# A helical minibinder for a bacterial DUF4174 protein

The starting design is a 68-residue minibinder whose three helices and C-terminal tail all contact the target, a bacterial DUF4174 domain-containing protein. All structures and binding outcomes here are computed, not measured.

Target sequence: MKAILILLLATLAFTAHATDNPLQAELWKTRPLILLADDADDPLLVRVREALAQPANREAFAERDMVLYTVVGRAGQRNDQPLDPIATRRLLLALDAGNRRPQLILLGKDGGKKIQQGADADLRVIFAAIDRMPMRQGE

Starting design: SDFYDVGNMTKKDLEKLGDEYNKMEKRAKERAKGYKGLSEEQLIEAVMTPKEKRLLRIQQEAQAKYPD

Computed backbone of the complex, before any changes:
Amino acid sequence: MKAILILLLATLAFTAHATDNPLQAELWKTRPLILLADDADDPLLVRVREALAQPANREAFAERDMVLYTVVGRAGQRNDQPLDPIATRRLLLALDAGNRRPQLILLGKDGGKKIQQGADADLRVIFAAIDRMPMRQGE
Amino acid sequence: SDFYDVGNMTKKDLEKLGDEYNKMEKRAKERAKGYKGLSEEQLIEAVMTPKEKRLLRIQQEAQAKYPD
Repeated sequence: MKAILILLLATLAFTAHATDNPLQAELWKTRPLILLADDADDPLLVRVREALAQPANREAFAERDMVLYTVVGRAGQRNDQPLDPIATRRLLLALDAGNRRPQLILLGKDGGKKIQQGADADLRVIFAAIDRMPMRQGE
Repeated sequence: SDFYDVGNMTKKDLEKLGDEYNKMEKRAKERAKGYKGLSEEQLIEAVMTPKEKRLLRIQQEAQAKYPD
């Protein structure tokens, strides 16, 4: 639909700040999985982190070129590395996910939002969705 | 060279395109800071060179050809 405009996440008119949206560096390189939660103990966040603590799931995640972003409140991380607050704000603005939490969002390598779900999201379903993507099938 | 063959891009070609696109977009955003009330199309016409517009078009073509 408007995947190309969504890829431009930081539209020229509205995001001209010095600190870049960190998702731009993922373009054509990774499939970001983004978790938005109010609290560190949110069941969605805990469930996904516990799944990724298992070596088989971590390997499956890496094999699909995925990276994990988490935003708890206003504190963002890429994998285990904290994002500065300005970068976190730019990520949230570019993502345009609304205010509901928790959320899980998957971006494709093309930068488009492919999945946007609430508390019921499941990592196995995410892997299956990636495996149906045309670019994934050509990998 | 400024030419990309979108019909035959490898993983590394796409990664390089993304890097070049990101650099161009950042420079265009810096130029756009002085404008208010313009649409995205108007900003592109106001701040992008012909070479930069070609890179934008190439990125859009790549997204259409290699959806993920």

Binder Leu14, Gln59, Ala62, Gln63 and Tyr66 gather around target Trp28. On helix 1, Asp19 forms a salt bridge with target Lys29, while Asn22 and Glu25 hydrogen-bond to target Gln24. Helix 2 meets the target's hydrophobic N-terminal stretch. The binder's last residue, Asp68, pairs with target Arg31 and lies against the neighboring loops.

## E25T/D68H

In the starting design, Glu25 hydrogen-bonds to target Gln24, and Asp68 engages target Arg31, Lys109 and Asp110. With threonine and histidine in their places, predicted affinity decreases sharply, and no reliable binding mode emerges. Losing the carboxylate opposite Arg31 is a plausible cause, though the two substitutions cannot be separated.

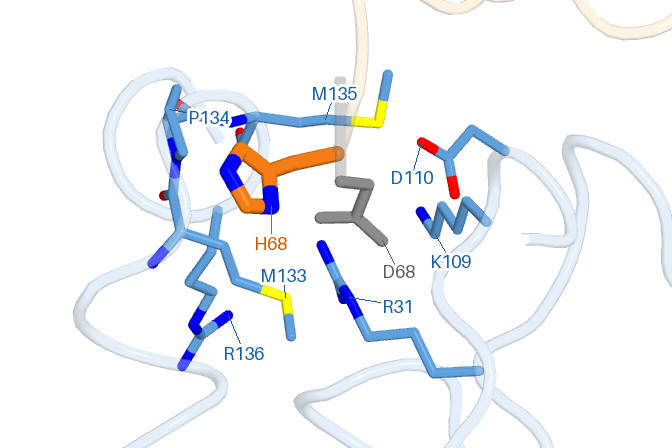
D68H overlaid on the parent's pose, with the old side chain gray, the new one orange, and target residues including Arg31, Lys109 and Asp110 blue. Dashes in these pictures mark polar contacts in a single prediction; only those that persist from model to model count as bonds in the text.

## E25M/K29E/Q63A

This variant replaces Glu25, the partner of target Gln24; Lys29, which lies against target Ala10 and Leu12; and Gln63, which contacts target Ile4, Trp28 and Asp110. The result is a predicted gain, and it becomes the parent sequence.

The binder repositions, with Met25 and Glu29 against target Phe14 and His17, and Glu29 also bonding to the backbone of target Ala18. Binder Leu43 and Val47 join in around Phe14, and binder Tyr21 meets target Leu27. Ala63 only grazes the target, so added nonpolar burial elsewhere may outweigh the glutamine's lost contacts.

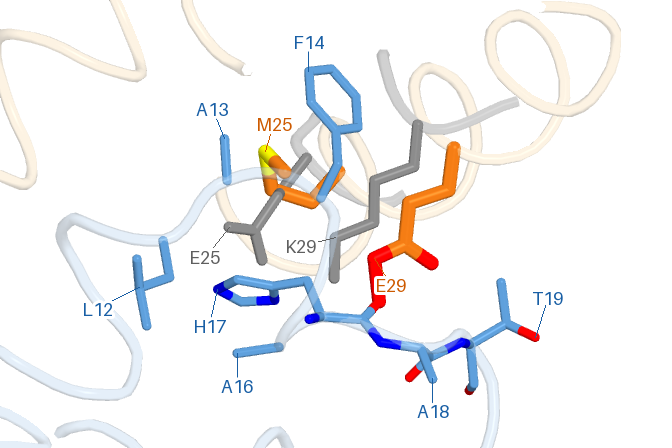
K29E and E25M beside target Phe14, His17 and Ala18.

## M25I/L43M/D68V

Binder Met25 and Leu43 both rest on target Phe14, while Asp68 holds target Arg31. Replacing all three is predicted to diminish binding greatly, leaving the binder's placement uncertain. The first two substitutions stay hydrophobic, so suspicion falls on valine, which can form neither a salt bridge nor a side-chain hydrogen bond.

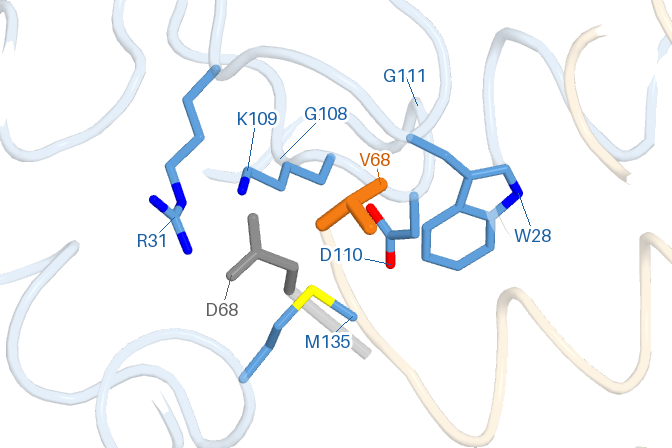
D68V superimposed on the parent's pose, near target Arg31, Lys109 and Met135.

## N22H/Q59W

Binder Asn22 hydrogen-bonds to the backbone of target Gln24, and Gln59 to target Trp28. Exchanging both amides for aromatic rings brings a large predicted loss. No dependable pose remains to inspect, but the bulkier side chains may crowd the interface and disrupt those bonds.

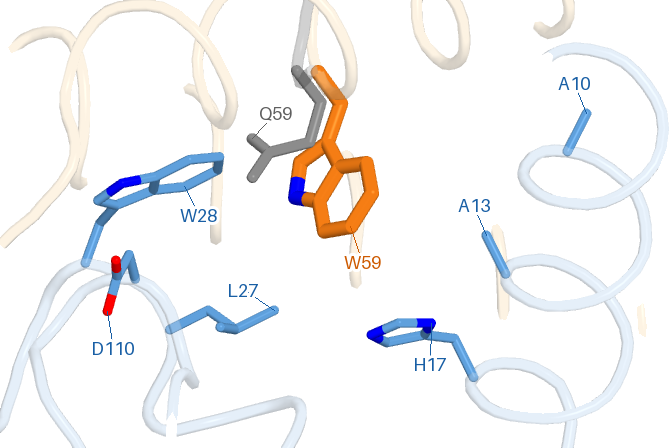
Q59W with target Leu27, Trp28 and Asp110.

## E15M/N22A

Methionine replaces Glu15, which lies against target Lys29, and alanine replaces Asn22, bonded to the backbone of target Gln24. Predicted affinity increases, and both substitutions are carried forward.

In the adjusted pose, the Met15 backbone hydrogen-bonds to target Lys29, and Ala22 sits against target Gln24. Binder Met25 and Glu29 leave target Phe14 for Leu9 and Leu12, respectively, and Glu29 gains a bond to Gln24. The asparagine's hydrogen bond appears dispensable. Both new residues favor helices, which may contribute.

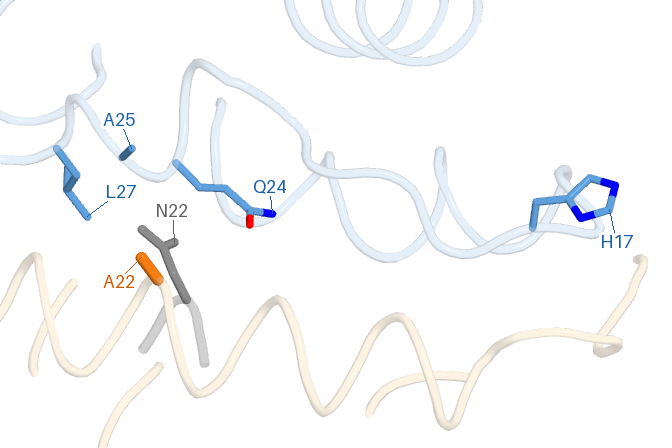
N22A next to target Gln24, Ala25 and Leu27.

## L14F/D19N/E40D

In the parent sequence, Leu14 touches target Trp28, Asp19 pairs with target Lys29, and Glu40 lies along target Ile6 and Ala10. Although each replacement resembles the original, predicted affinity decreases steeply and the complex is poorly defined. Neutralizing Asp19 removes a salt bridge, and phenylalanine may fit badly beside Trp28, but no single cause is isolated.

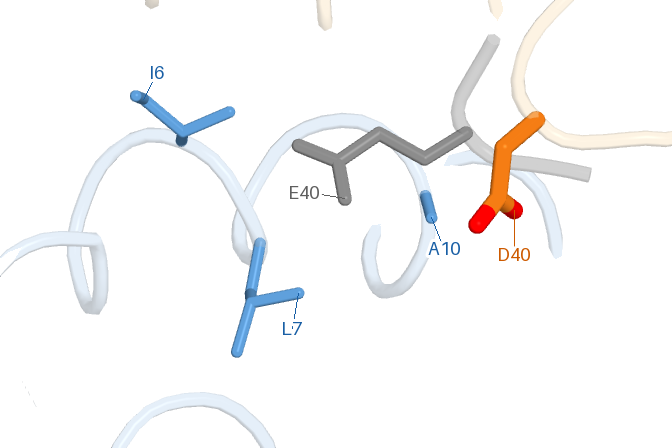
E40D mapped onto the parent's pose, with target Ile6, Leu7 and Ala10.

## L14Y/E40L

Here Leu14, on target Trp28, becomes tyrosine, and Glu40, on target Ile6 and Ala10, becomes leucine. A large predicted loss follows. Tyr14 reaches target Trp28 and Met135, while Leu40 only brushes target Leu9. The binder moves, giving up its Met15 backbone bond and the contact between its Tyr66 and Trp28. The larger ring may disturb the arrangement around the tryptophan.

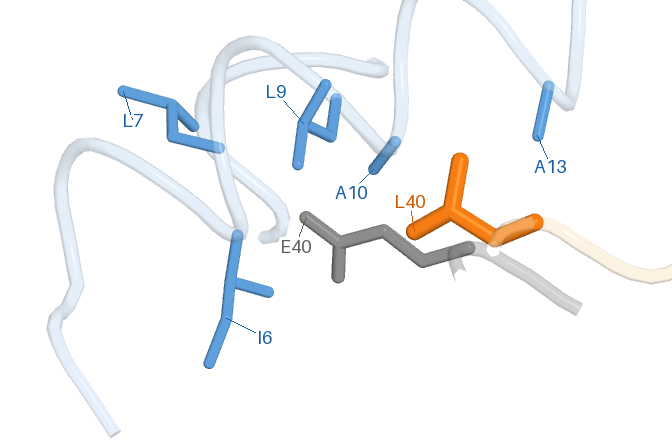
E40L near target Ile6, Leu9 and Ala10.

## M15E/E29K

Two starting residues return, replacing Met15, whose backbone bonds to target Lys29, and Glu29, which contacts target Leu12 and Gln24. The reversion is predicted to diminish binding. In a shifted pose, Glu15 scarcely reaches target Trp28 and Lys29, and the new lysine settles on target Phe14. This suggests that Met15, Glu29 or both are useful in the parent sequence.

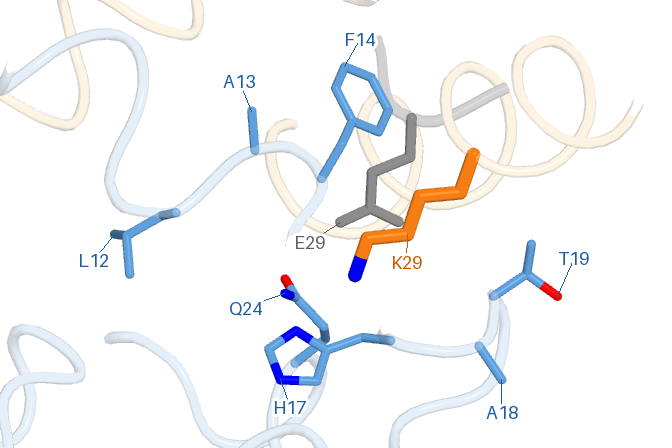
E29K among target Leu12, Phe14 and Gln24.

## L14G/K36L

Glycine replaces Leu14 beside target Trp28, and leucine replaces Lys36, a loop residue with no lasting target contact. Predicted affinity decreases markedly. Gly14 hardly meets Trp28 and the Met15 backbone bond disappears, although Leu36 finds target Phe14. Glycine removes a nonpolar side chain and tends to destabilize helices, making it the likelier cause.

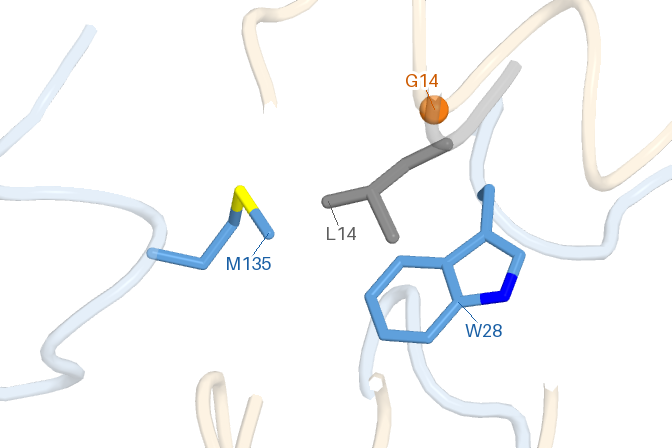
L14G opposite target Trp28 and Met135.

## A28V/E30A/K36H

Binder Ala28 and Glu30 make only glancing contact with target Leu9 and Ala18, respectively, and Lys36 has no regular partner. Predicted affinity is essentially unchanged, so the parent sequence stays. The pose moves, but Val28 merely skims target Phe14, His36 skims target Leu12, and Ala30 holds no contact. All three seem peripheral in this arrangement.

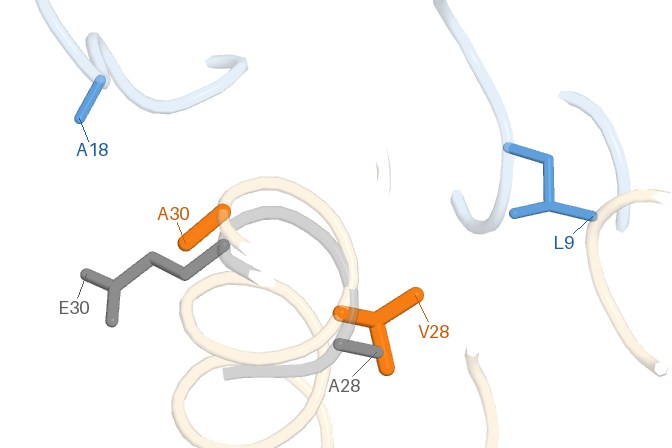
A28V and E30A with target Leu9 and Ala18.

## D2I/K36H/T49S

Asp2, Lys36 and Thr49 lie in binder loops, none in sustained contact with the target. Changing them yields neither a predicted gain nor a loss, and the variant is not kept. The replacements do not engage the target either, which probably explains the tolerance.

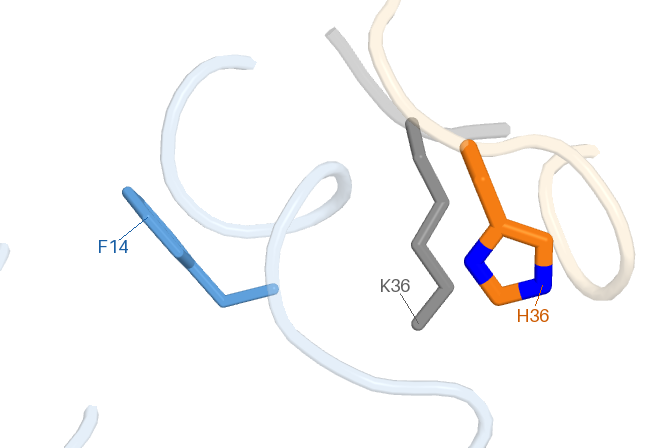
K36H shown with target Phe14.

## L43E/D68N

Leu43 on helix 2 nestles against target Leu9, Ala10 and Ala13, and Asp68 pairs with target Arg31. Charging the first and neutralizing the second is predicted to diminish binding severely. Glu43 disengages, while Asn68 makes backbone bonds to target Lys109 and Asp110 but no salt bridge. Either change could be costly, since a carboxylate suits arginine far better than it suits a hydrophobic patch.

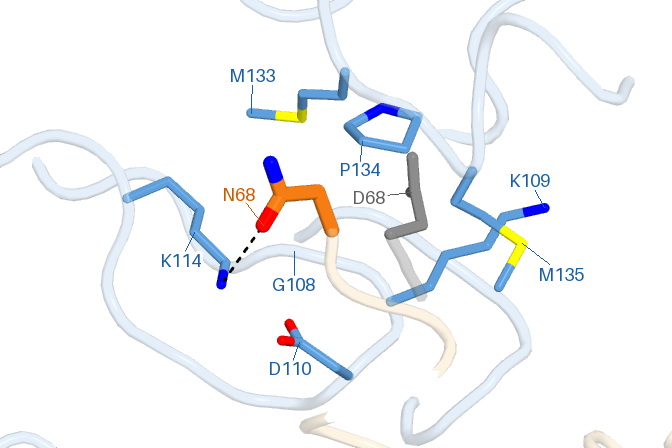
D68N beside target Lys109, Asp110 and Met133.

## E40A/A63L/D68E

Binder Glu40 contacts target Ile6 and Ala10, Ala63 lightly touches target Trp28 and Asp110, and Asp68 bridges to target Arg31. Shortening the first and enlarging the other two gives a large predicted loss, with no well-defined pose. The charge at position 68 is preserved, so altered packing or reach is a reasonable guess.

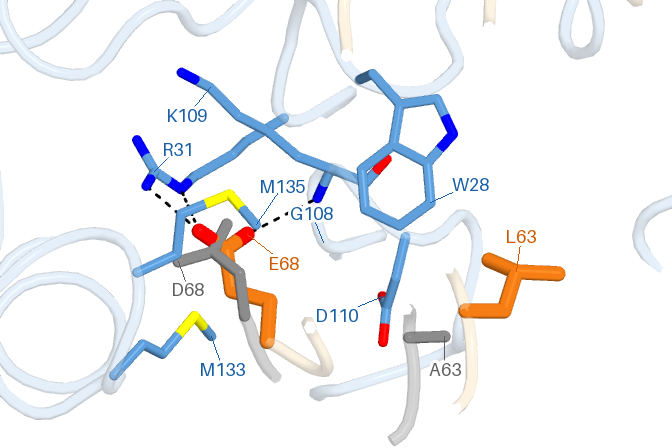
D68E and A63L with target Trp28, Arg31 and Asp110.

## E40R/A62R/A64L

Arginines replace Glu40, next to target Ile6 and Ala10, and Ala62, at the edge of target Trp28. Leucine replaces Ala64, which has no stable contact. Predicted affinity decreases greatly, and the binder cannot be placed reliably. Long cationic side chains may be hard to accommodate by these nonpolar surfaces, though no contacts confirm this.

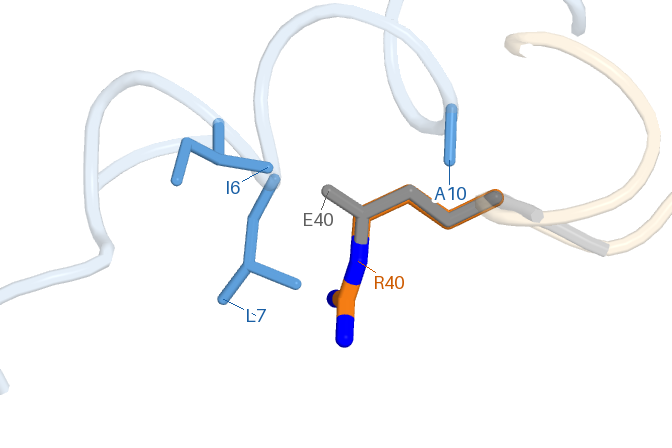
E40R laid over the parent's pose, by target Ile6, Leu7 and Ala10.

## Y21H/D68E

Tyr21, against target Leu5 and Leu27, becomes histidine, and Asp68, paired with target Arg31, grows by one methylene. The variant shows a predicted loss.

His21 retains only Leu27. Glu68 preserves the salt bridge and hydrogen bonds but approaches target Glu139, and the shifted binder loses its Met15 backbone bond. Charge repulsion or reduced packing could be responsible. The retained carboxylate may soften the loss, although it does not rescue E40A/A63L/D68E.

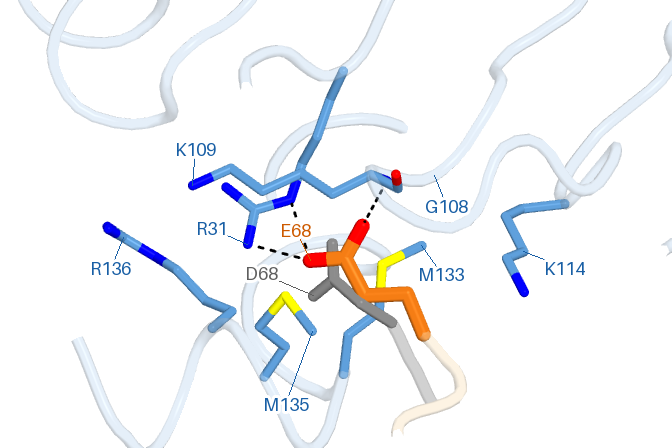
D68E among target Arg31, Lys109, Met133 and Met135.

## G34P/A63L

Gly34, late in helix 1, makes no persistent contact, and Ala63 just reaches target Trp28 and Asp110. Proline and leucine here are predicted to diminish binding substantially. Leu63 presses against target Leu27, Trp28 and Asp110, but binder Met15, Tyr21 and Ala22 all lose interactions. The leucine may lever helix 1 out of position, or the proline may distort it.

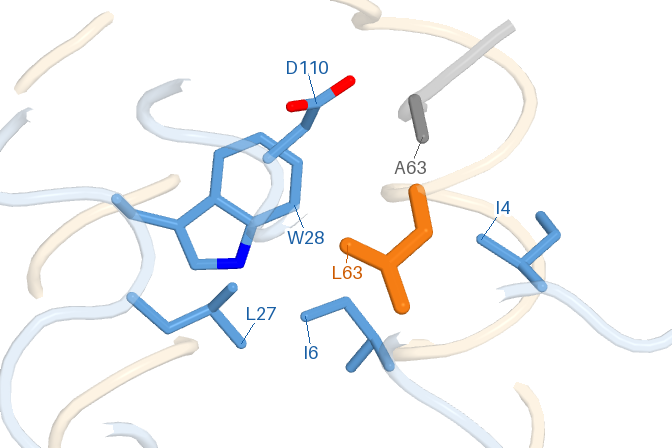
A63L next to target Leu27, Trp28 and Asp110.

## E29Q/Q59R/A63V

Binder Glu29 contacts target Leu12 and Gln24. Gln59 lies against target Leu27 and hydrogen-bonds to target Trp28, which Ala63 grazes. The three substitutions produce a large predicted loss. Gln29 moves to target Asp20 and Val63 meets Trp28, while Arg59 keeps only Leu27. The missing bond to the tryptophan and the extra bulk at position 63 are both plausible causes.

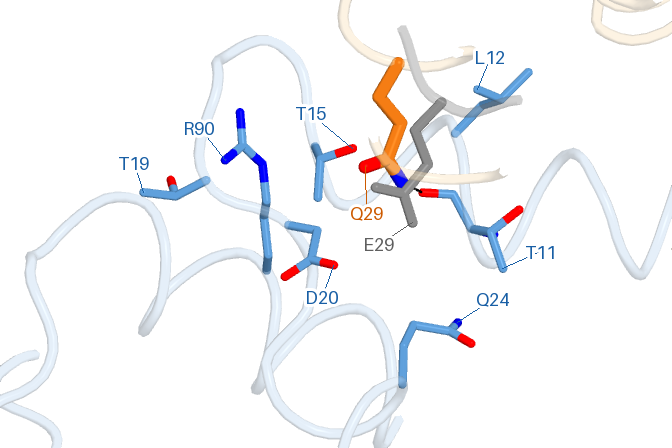
E29Q with target Leu12, Asp20 and Gln24.

## K26N/A32M

On helix 1, Lys26 forms a salt bridge with target Asp20, and Ala32 faintly contacts target Leu9 and Ala13. Asparagine and methionine in their places are predicted to boost binding, and the variant becomes the parent sequence.

Asn26 hydrogen-bonds to target Asp20 and also lies against target Gln24, whereas Met32 has no consistent partner. As the pose shifts, binder Glu30 gains a salt bridge to target Arg90. These polar contacts may outweigh the lost packing on target Leu9 and Leu12, though neither substitution is tested alone.

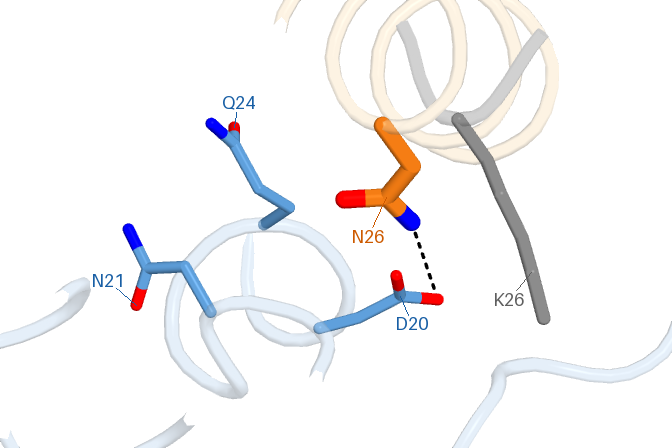
K26N beside target Asp20, Asn21 and Gln24.

## E15M/N22A/E25M/K26N/K29E/A32M/Q63A

The best design overall combines these seven substitutions. It has a confidently modelled interface and a large predicted gain over the start.

Final design: SDFYDVGNMTKKDLMKLGDEYAKMMNRAEERMKGYKGLSEEQLIEAVMTPKEKRLLRIQQEAAAKYPD

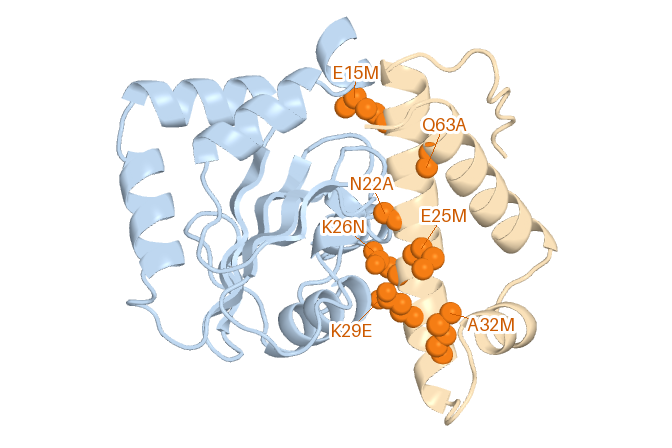
The final complex, with the target pale blue, the binder pale orange, and side chains that differ from the start as orange spheres.

The predictions favor a binder that encloses target Trp28 with an aliphatic Leu14, an aromatic Tyr66 and a hydrogen-bonding Gln59. They also favor a carboxylate at position 68, best supported as aspartate, for target Arg31 and the backbone of target Lys109. Along helix 1, the preferred combination places Met15 and the acidic Asp19 at target Lys29, Tyr21 on target Leu27, nonpolar Ala22 and Met25 against target Gln24, and a short amide, Asn26, at target Asp20.

Contacts with the target's N-terminal stretch change from pose to pose and are a less certain basis for design. Binder loop positions 2, 36 and 49 tolerate some variation. Two like-charge pairings remain, binder Glu30 near target Asp20 and binder Lys33 near target Arg90, and relieving them in this design is untested.

Because every variant combines substitutions, what to avoid is inferred from patterns. The predictions disfavor aromatic residues or glycine at binder position 14, tryptophan or arginine at 59, leucine or valine in place of the small Ala63, and loss of the negative charge at 68. Every variant that replaces binder Glu40 or Leu43 also shows a large predicted loss, though always alongside another suspect change.